# Side-chain swaps in a minibinder against a FinO-like protein

The target is the fertility inhibition FinO-like protein from Ancylothrix sp. D3o.

Target sequence: MYYNQKIDSVQKQEQLCSQAVSIQSNLFGESMATAGKLELTIKINEFPDDVKTVENNWKQFEVDCDGKIITITVKPKVFKKLEDAQANYPMWVAAIAGKMGEATPNGFVLAEPAIQVFEKKPKEPKSASEAVATPN

Starting binder sequence: NKEEELIERYSSIFIRKILEILEEAIEKASESGLPEKIKYFLEYMERLARNLVIGFREALESDEEEREEAMENIVDNITDSMKDTLEDIFNQ

Folding the sequences together gives this model.
Amino acid sequence: MYYNQKIDSVQKQEQLCSQAVSIQSNLFGESMATAGKLELTIKINEFPDDVKTVENNWKQFEVDCDGKIITITVKPKVFKKLEDAQANYPMWVAAIAGKMGEATPNGFVLAEPAIQVFEKKPKEPKSASEAVATPN
Amino acid sequence: NKEEELIERYSSIFIRKILEILEEAIEKASESGLPEKIKYFLEYMERLARNLVIGFREALESDEEEREEAMENIVDNITDSMKDTLEDIFNQ
């Protein structure tokens, strides 16, 4: 019963945030393009190279997204999700949602990253399983 | 079709779990007197919920017989992360 009101409230909040961004862009940009909300999701399936430990023992790494270098900084507890996946799963996917942050020379910082890591089970190909003698 | 049925079913399960987590978050915010933390938590939940789309896509690439288990695990994985974050936010 009341959960429908909570869902409607969340949807309205997202709508209001999008409207506020649009107004701000129009005021500062003159002849600005249509206002939009940039929602970013990054998908990786490899453990990051050159992970750095920064202030407060946070972990920082870079991801190459189609030629843009995205900098991601997360708490150690969050980074441990990637470490555990690398150690325990032969295949995995990490989904990294966030906001566009400060620009960098080759990309930008991903602001407020939320990382979830999923085990990826390989699809059992029928031909590999049943056709052991398949010649190359 | 079967893929639409799985998505609808596990999205409904996910929504029910989210509503329970939201109810708990409201209780903790009321008890702490820190309503600004609820906004941060809601924004975090929204970002994790977007990751559900990637999770479901990966689950549908599994063999048909494994898809239900994969989707259930993804829902639990995300909602467990939301519960952990809720505890972290309000235990400070």
């Amino acid at each position: 019963m009341y959960y429908n009101q909570k869902i409607d409230s969340v949807q309205k909040q997202e709508q209001l945030c999008s409207q506020a961004v649009s107004i701000q862009s129009n005021l500062f940009g003159e002849s600005m393009a249509t206002a939009g909300k940039l929602e970013l999701t990054i998908k990786i399936n490899e453990f990051p190279d050159d992970v750095k430990t920064v202030e407060n023992n946070w972990k920082q790494f870079e991801v190459d997204c189609d030629g843009k270098i995205i900098t991601i900084t997360v708490k150690p507890k969050v980074f441990k999700k990637l470490e555990d996946a690398q150690a325990n799963y032969p295949m995995w996917v990490a989904a990294i949602a966030g906001k566009m942050g400060e620009a960098t020379p080759n990309g930008f910082v991903l602001a407020e990253p939320a990382i979830q890591v999923f085990e990826k089970k390989p699809k059992e190909p029928k031909s590999a399983s049943e056709a052991v003698a398949t010649p190359n | 079709n079967k893929e639409e049925e799985l998505i609808e079913r596990y999205s409904s399960i996910f929504i029910r779990k989210i509503l329970e987590i939201l109810e708990e978050a409201i209780e903790k915010a009321s008890e702490s007197g820190l309503p600004e933390k609820i906004k941060y938590f809601l924004e975090y939940m929204e970002r994790l919920a977007r990751n559900l789309v990637i999770g479901f896509r990966e689950a549908l690439e599994s063999d048909e017989e494994e898809r239900e288990e994969a989707m259930e695990n993804i829902v639990d994985n995300i909602t467990d992360s939301m519960k952990d974050t809720l505890e972290d936010i309000f235990n400070q």

Every structure here, like every gain, loss or unchanged outcome, is a computational estimate rather than a measurement.

## 1. R50Q and E58R

The double swap R50Q and E58R ranks far lower than the starting design, which remains the parent. In the parent's second helix, R50 rests against target E39, while E58 forms salt bridges with target K43 and K120. The variant cannot be placed reliably on the target. An arginine facing two lysines is a plausible cause, although neither swap is tested alone.

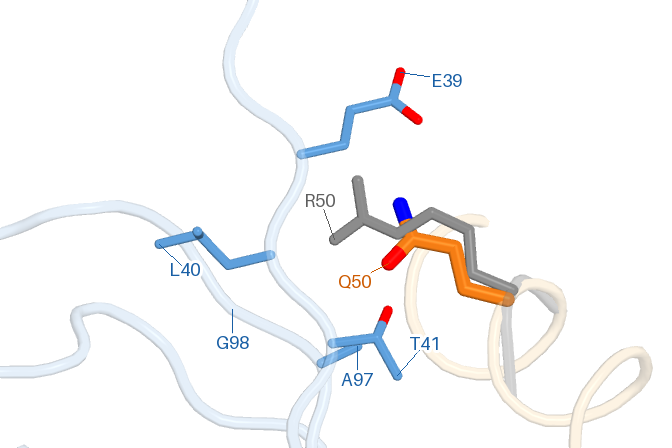
R50Q overlaid on the parent's pose, with the old side chain in gray, the new one in orange and target residues, including E39 and T41, in blue. These views use one predicted model apiece and draw its polar contacts as dashes; the discussion ignores those that don't recur across predictions.

## 2. D63E

D63E is predicted to be harmless but brings no gain, so the parent stays. The binder's loop aspartate hydrogen-bonds to the backbone of target E124, close to that residue's own negative charge. Glutamate only grazes target K123 and E124, so the lost bond and the eased repulsion may cancel.

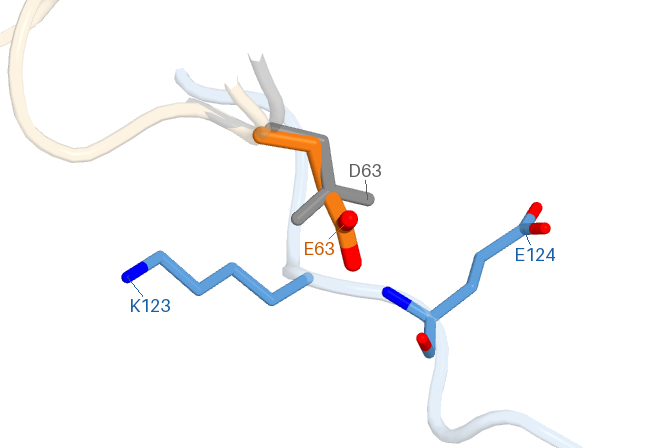
D63E beside target K123 and E124.

## 3. L48M and I78V

With L48M and I78V, the design is expected to be a much stronger binder and becomes the parent. Binder L48 touches only target A114, whereas the longer, flexible methionine also reaches I115 and Q116. In the binder's third helix, V78 preserves the packing against target Q116 and F118. Broader packing may outweigh the hydrogen bonds that binder N77 loses to target Q116, but the credit belongs to the pair.

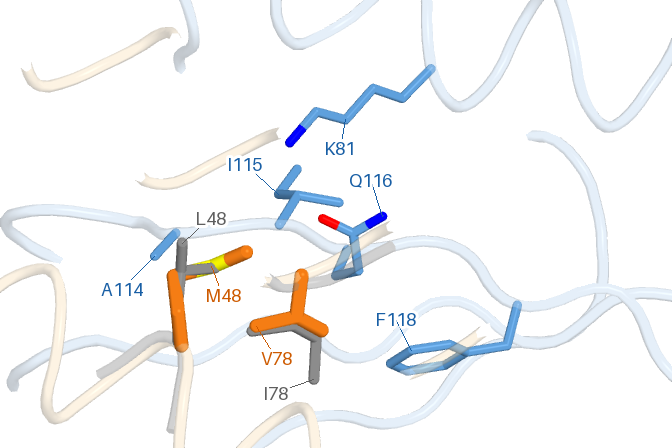
L48M and I78V with target A114, I115, Q116 and F118.

## 4. K17R and E61K

Together, K17R and E61K are predicted to be harmful and are dropped. Binder position 17 makes no lasting target contact with either side chain. Reversing the charge at binder position 61 removes a salt bridge to target K120, and binder E58 also loses its bridge to target K43. The reversal is therefore the likelier cause.

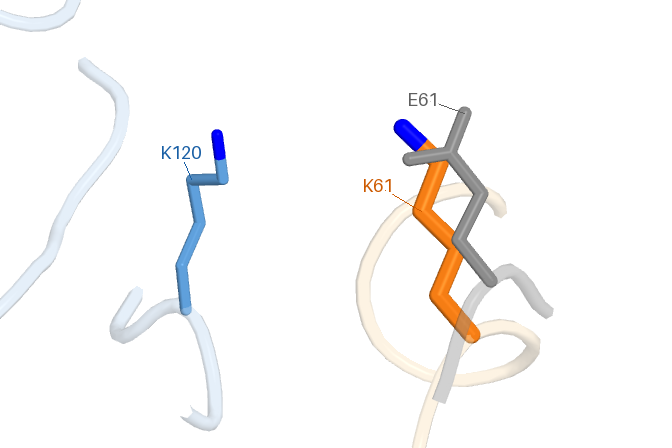
E61K near target K120.

## 5. S32Q

S32Q ranks higher and is carried forward. Neither serine nor glutamine at this site in the binder's first helix keeps contact with the target. Elsewhere, binder N51 gains a hydrogen bond to target Q116, while binder E43 loses a salt bridge to target K99. These indirect shifts do not clearly explain the gain.

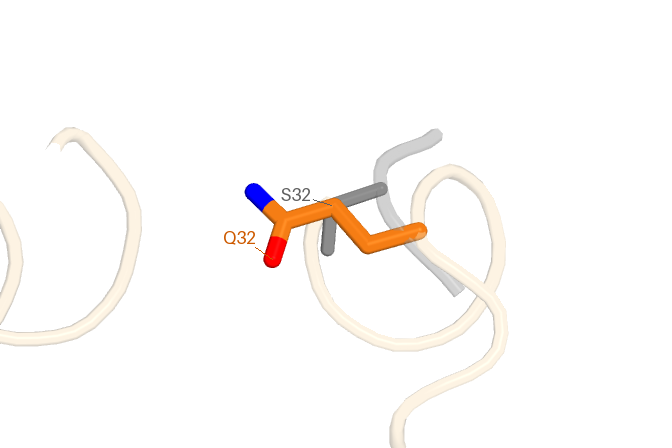
S32Q, with no target residue near enough to draw.

## 6. N51V

A much weaker binder is expected from N51V, and the parent is retained. In the binder's second helix, N51 hydrogen-bonds to the backbone of target A95 and A114, and also to Q116. Valine packs against target A95, Q116 and F118, but its side chain cannot form hydrogen bonds. Nonpolar contact appears to be a poor substitute for an amide that satisfies polar groups on the target's strands.

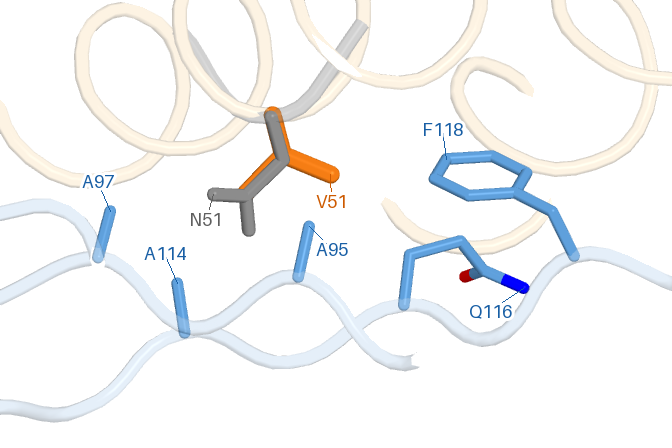
N51V among target A95, A114, Q116 and F118, with the parent overlaid on the new pose.

## 7. N51V and S62A

Pairing N51V with S62A also ranks far lower than the parent, and neither swap is kept. Valine again gives up the hydrogen bonds to target A95, A114 and Q116. Binder loop position 62 has no persistent target contact as serine or alanine, so it offers no evident compensation.

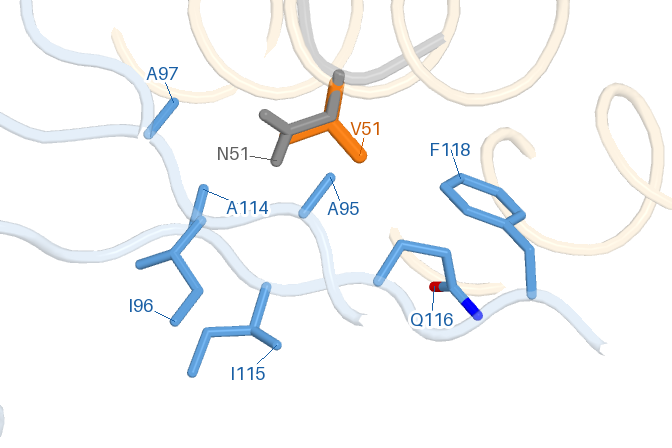
N51V with target A95, A114, Q116 and F118.

## 8. I54L

The I54L variant ranks about level with the parent and is not adopted. Both isomers lie against target K43 and A95 from the binder's second helix, suggesting that this patch tolerates a change in the branching of an aliphatic side chain.

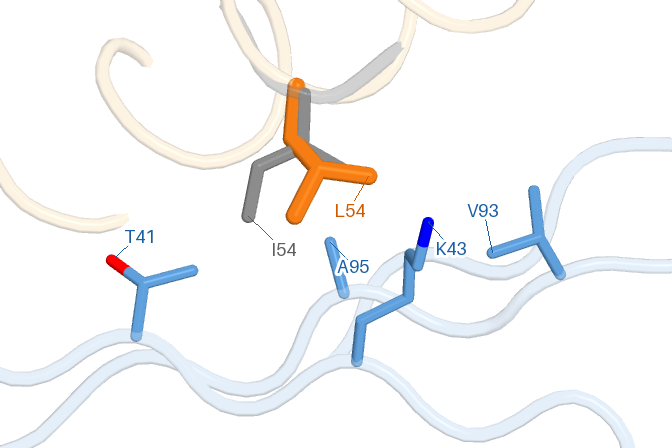
I54L near target T41, K43, V93 and A95, with the parent overlaid on the new pose.

## 9. E43G, D63G and E66Y

The combination of E43G, D63G and E66Y is predicted to be helpful and gives the new parent. Binder G43 removes a negative charge near target E112. In the binder's loop, G63 forms a backbone-to-backbone hydrogen bond with target P122, perhaps helped by glycine's conformational freedom. Binder E66 merely brushes target K121, whereas tyrosine packs against both K121 and P122. Any of these could contribute, and the gain comes despite binder N51 losing contact with target Q116.

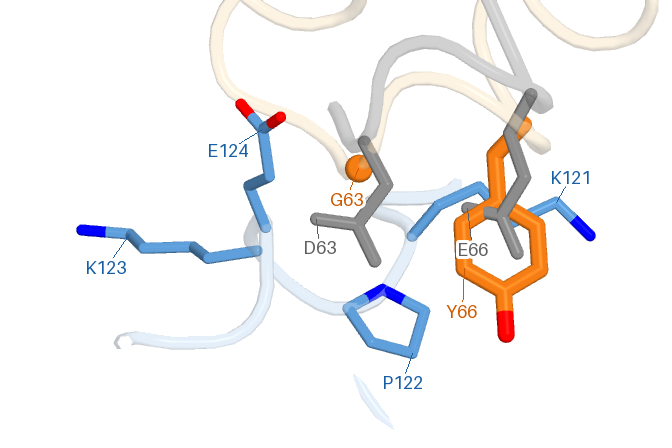
E66Y and D63G along target K121, P122, K123 and E124.

## 10. R50I

R50I is predicted to be neutral, leaving the parent in place. Binder R50 packs against target E39 and forms a salt bridge with it, while isoleucine only skims target E39 and T41. The bridge thus seems dispensable. This points toward E58R as the main problem in trial 1, although both the parent and the replacement for R50 differ there.

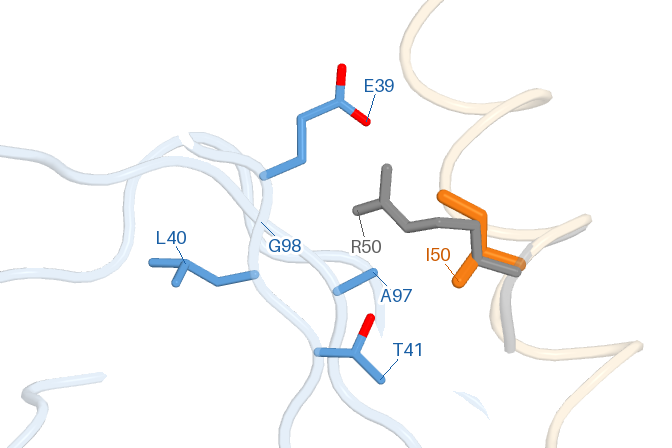
R50I beside target E39, L40 and T41.

## 11. Y40F and M48E

The variant carrying Y40F and M48E is expected to be a weaker binder and is set aside. Binder position 40 lies against target E112 with either aromatic ring. Binder E48 gains a hydrogen bond to target Q116 but loses methionine's reach to I115, and binder N51 loses its bond to the target A95 backbone. The cost of putting a charge in a packed site is a likely explanation, though the swaps are not separated.

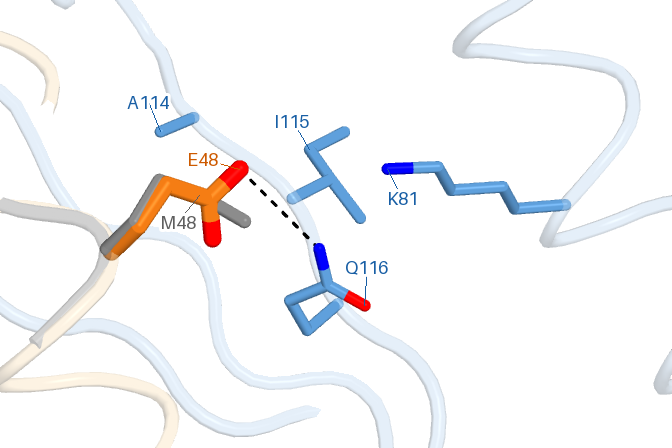
M48E near target A114, I115 and Q116, with the parent overlaid on the new pose.

## 12. G63P, Y66E and V78T

Combining G63P, Y66E and V78T ranks lower, so the parent stands. Binder P63, rigid and lacking a backbone NH, loses the hydrogen bond to target P122. Binder E66 trades packing against target K121 and P122 for a salt bridge to K121. Binder T78 similarly trades packing against target Q116 and F118 for a hydrogen bond to Q116. Collectively, the new polar contacts seem not to repay what is lost.

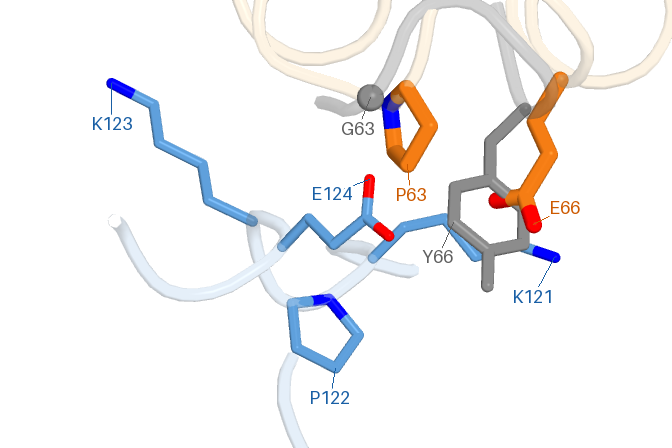
Y66E and G63P beside target K121 through E124.

## 13. Y40N and E64G

Y40N with E64G is predicted to be very harmful, and both are discarded. The small asparagine loses the contact that binder Y40 makes with target E112. Binder position 64 hardly engages the target in either form, yet nearby G63 and Y66 both lose their hold on target P122. Glycine may loosen the start of the third helix, the missing ring may matter, or both.

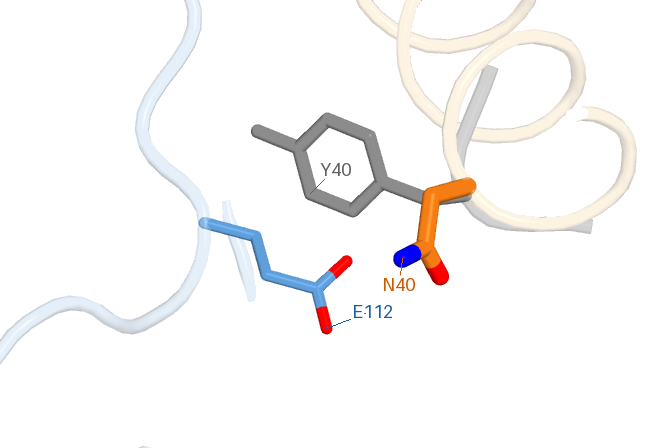
Y40N near target E112.

## 14. Y66R and S81P

After the swaps Y66R and S81P, the design ranks far lower and is not kept. In the parent, Y66 packs against target K121 and P122, and S81 hydrogen-bonds to target K81 and Q116. No dependable binding arrangement emerges for the variant. Proline lacks serine's hydroxyl and could distort the third helix, while arginine could be repelled by target K121.

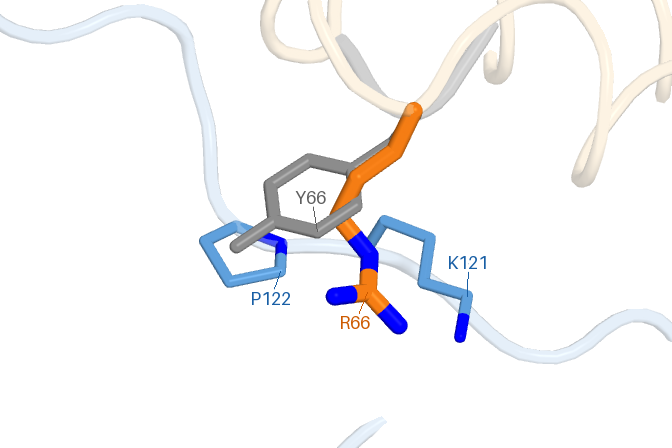
Y66R overlaid on the parent's pose, near target K121 and P122.

## 15. R50T and N51W

R50T and N51W are expected to make a far weaker binder, so the parent is unchanged. How the variant sits on the target is uncertain. Binder position 50 tolerates isoleucine, whereas position 51 fares badly even with valine, so suspicion falls on tryptophan. Its bulky ring is unlikely to reproduce the amide's bonds to the backbone of target A95 and A114.

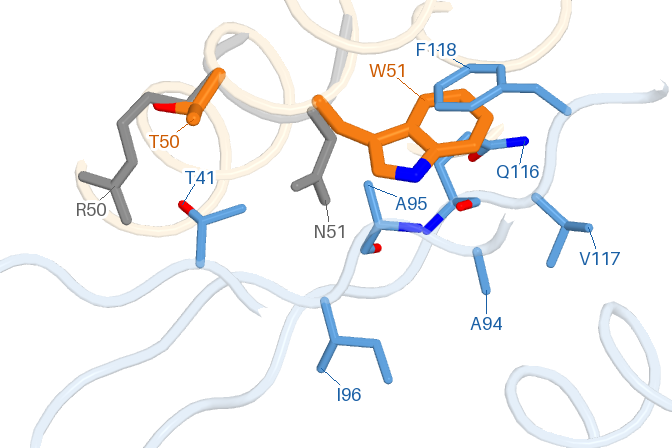
N51W and R50T overlaid on the parent's pose, near target T41, A95, Q116 and F118.

## 16. I54V and A70L

The pair I54V and A70L is predicted to be helpful and is kept. Binder V54 still meets target K43 and A95 but no longer T41. In the binder's third helix, L70 reaches target K121, where alanine has no stable contact, and binder S62 gains a hydrogen bond to that lysine's backbone. A closer fit around the lysine may explain the gain, though neither swap is isolated.

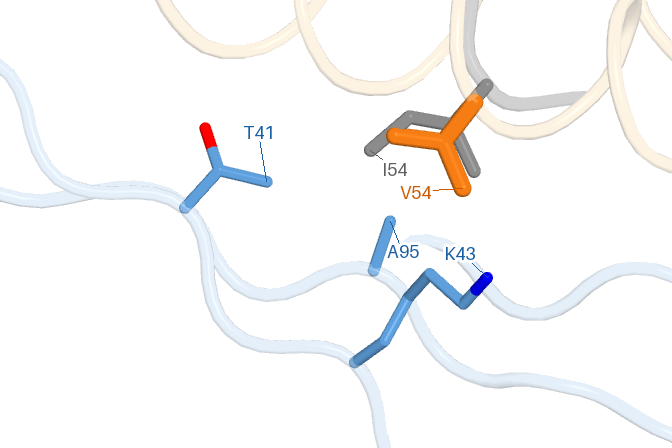
I54V with target T41, K43 and A95.

## The resulting design and what the predictions favor

The best design comes from trial 16 and ranks far higher than the start, with a confidently predicted interface. It carries S32Q, E43G, L48M, I54V, D63G, E66Y, A70L and I78V.

Final binder sequence: NKEEELIERYSSIFIRKILEILEEAIEKASEQGLPEKIKYFLGYMERMARNLVVGFREALESGEEYREELMENIVDNVTDSMKDTLEDIFNQ

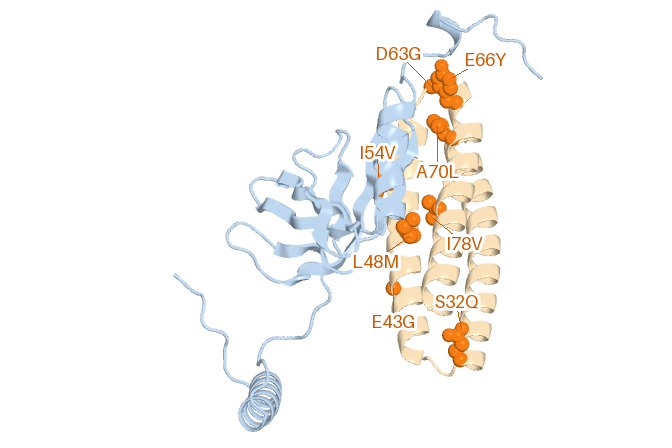
The final complex, with the target in pale blue, the binder in pale orange and side chains that differ from the start as orange spheres.

Against the target's strands, the predictions favor an asparagine at binder position 51, bonded to the backbone of target A95 and A114. Around it they favor nonpolar packing: binder M48 along target A114 to Q116, an aliphatic residue at binder position 54, and binder V78 against target Q116 and F118. The favored designs also keep an acid at binder position 58 for target K43 and K120, an aromatic ring at position 40 for target E112, and a serine at position 81 for target K81 and Q116.

At the target's K121 and P122 loop, they favor binder G63 for backbone hydrogen bonding, with Y66 and L70 supplying packing. Apart from N51, most of these preferences rest on combined swaps and are less certain.

The predictions disfavor hydrophobic replacements for binder N51. More tentatively, they also disfavor positive charges facing the target's lysines, polar substitutes at the packing positions, and proline in the binder's contacting loop or third helix.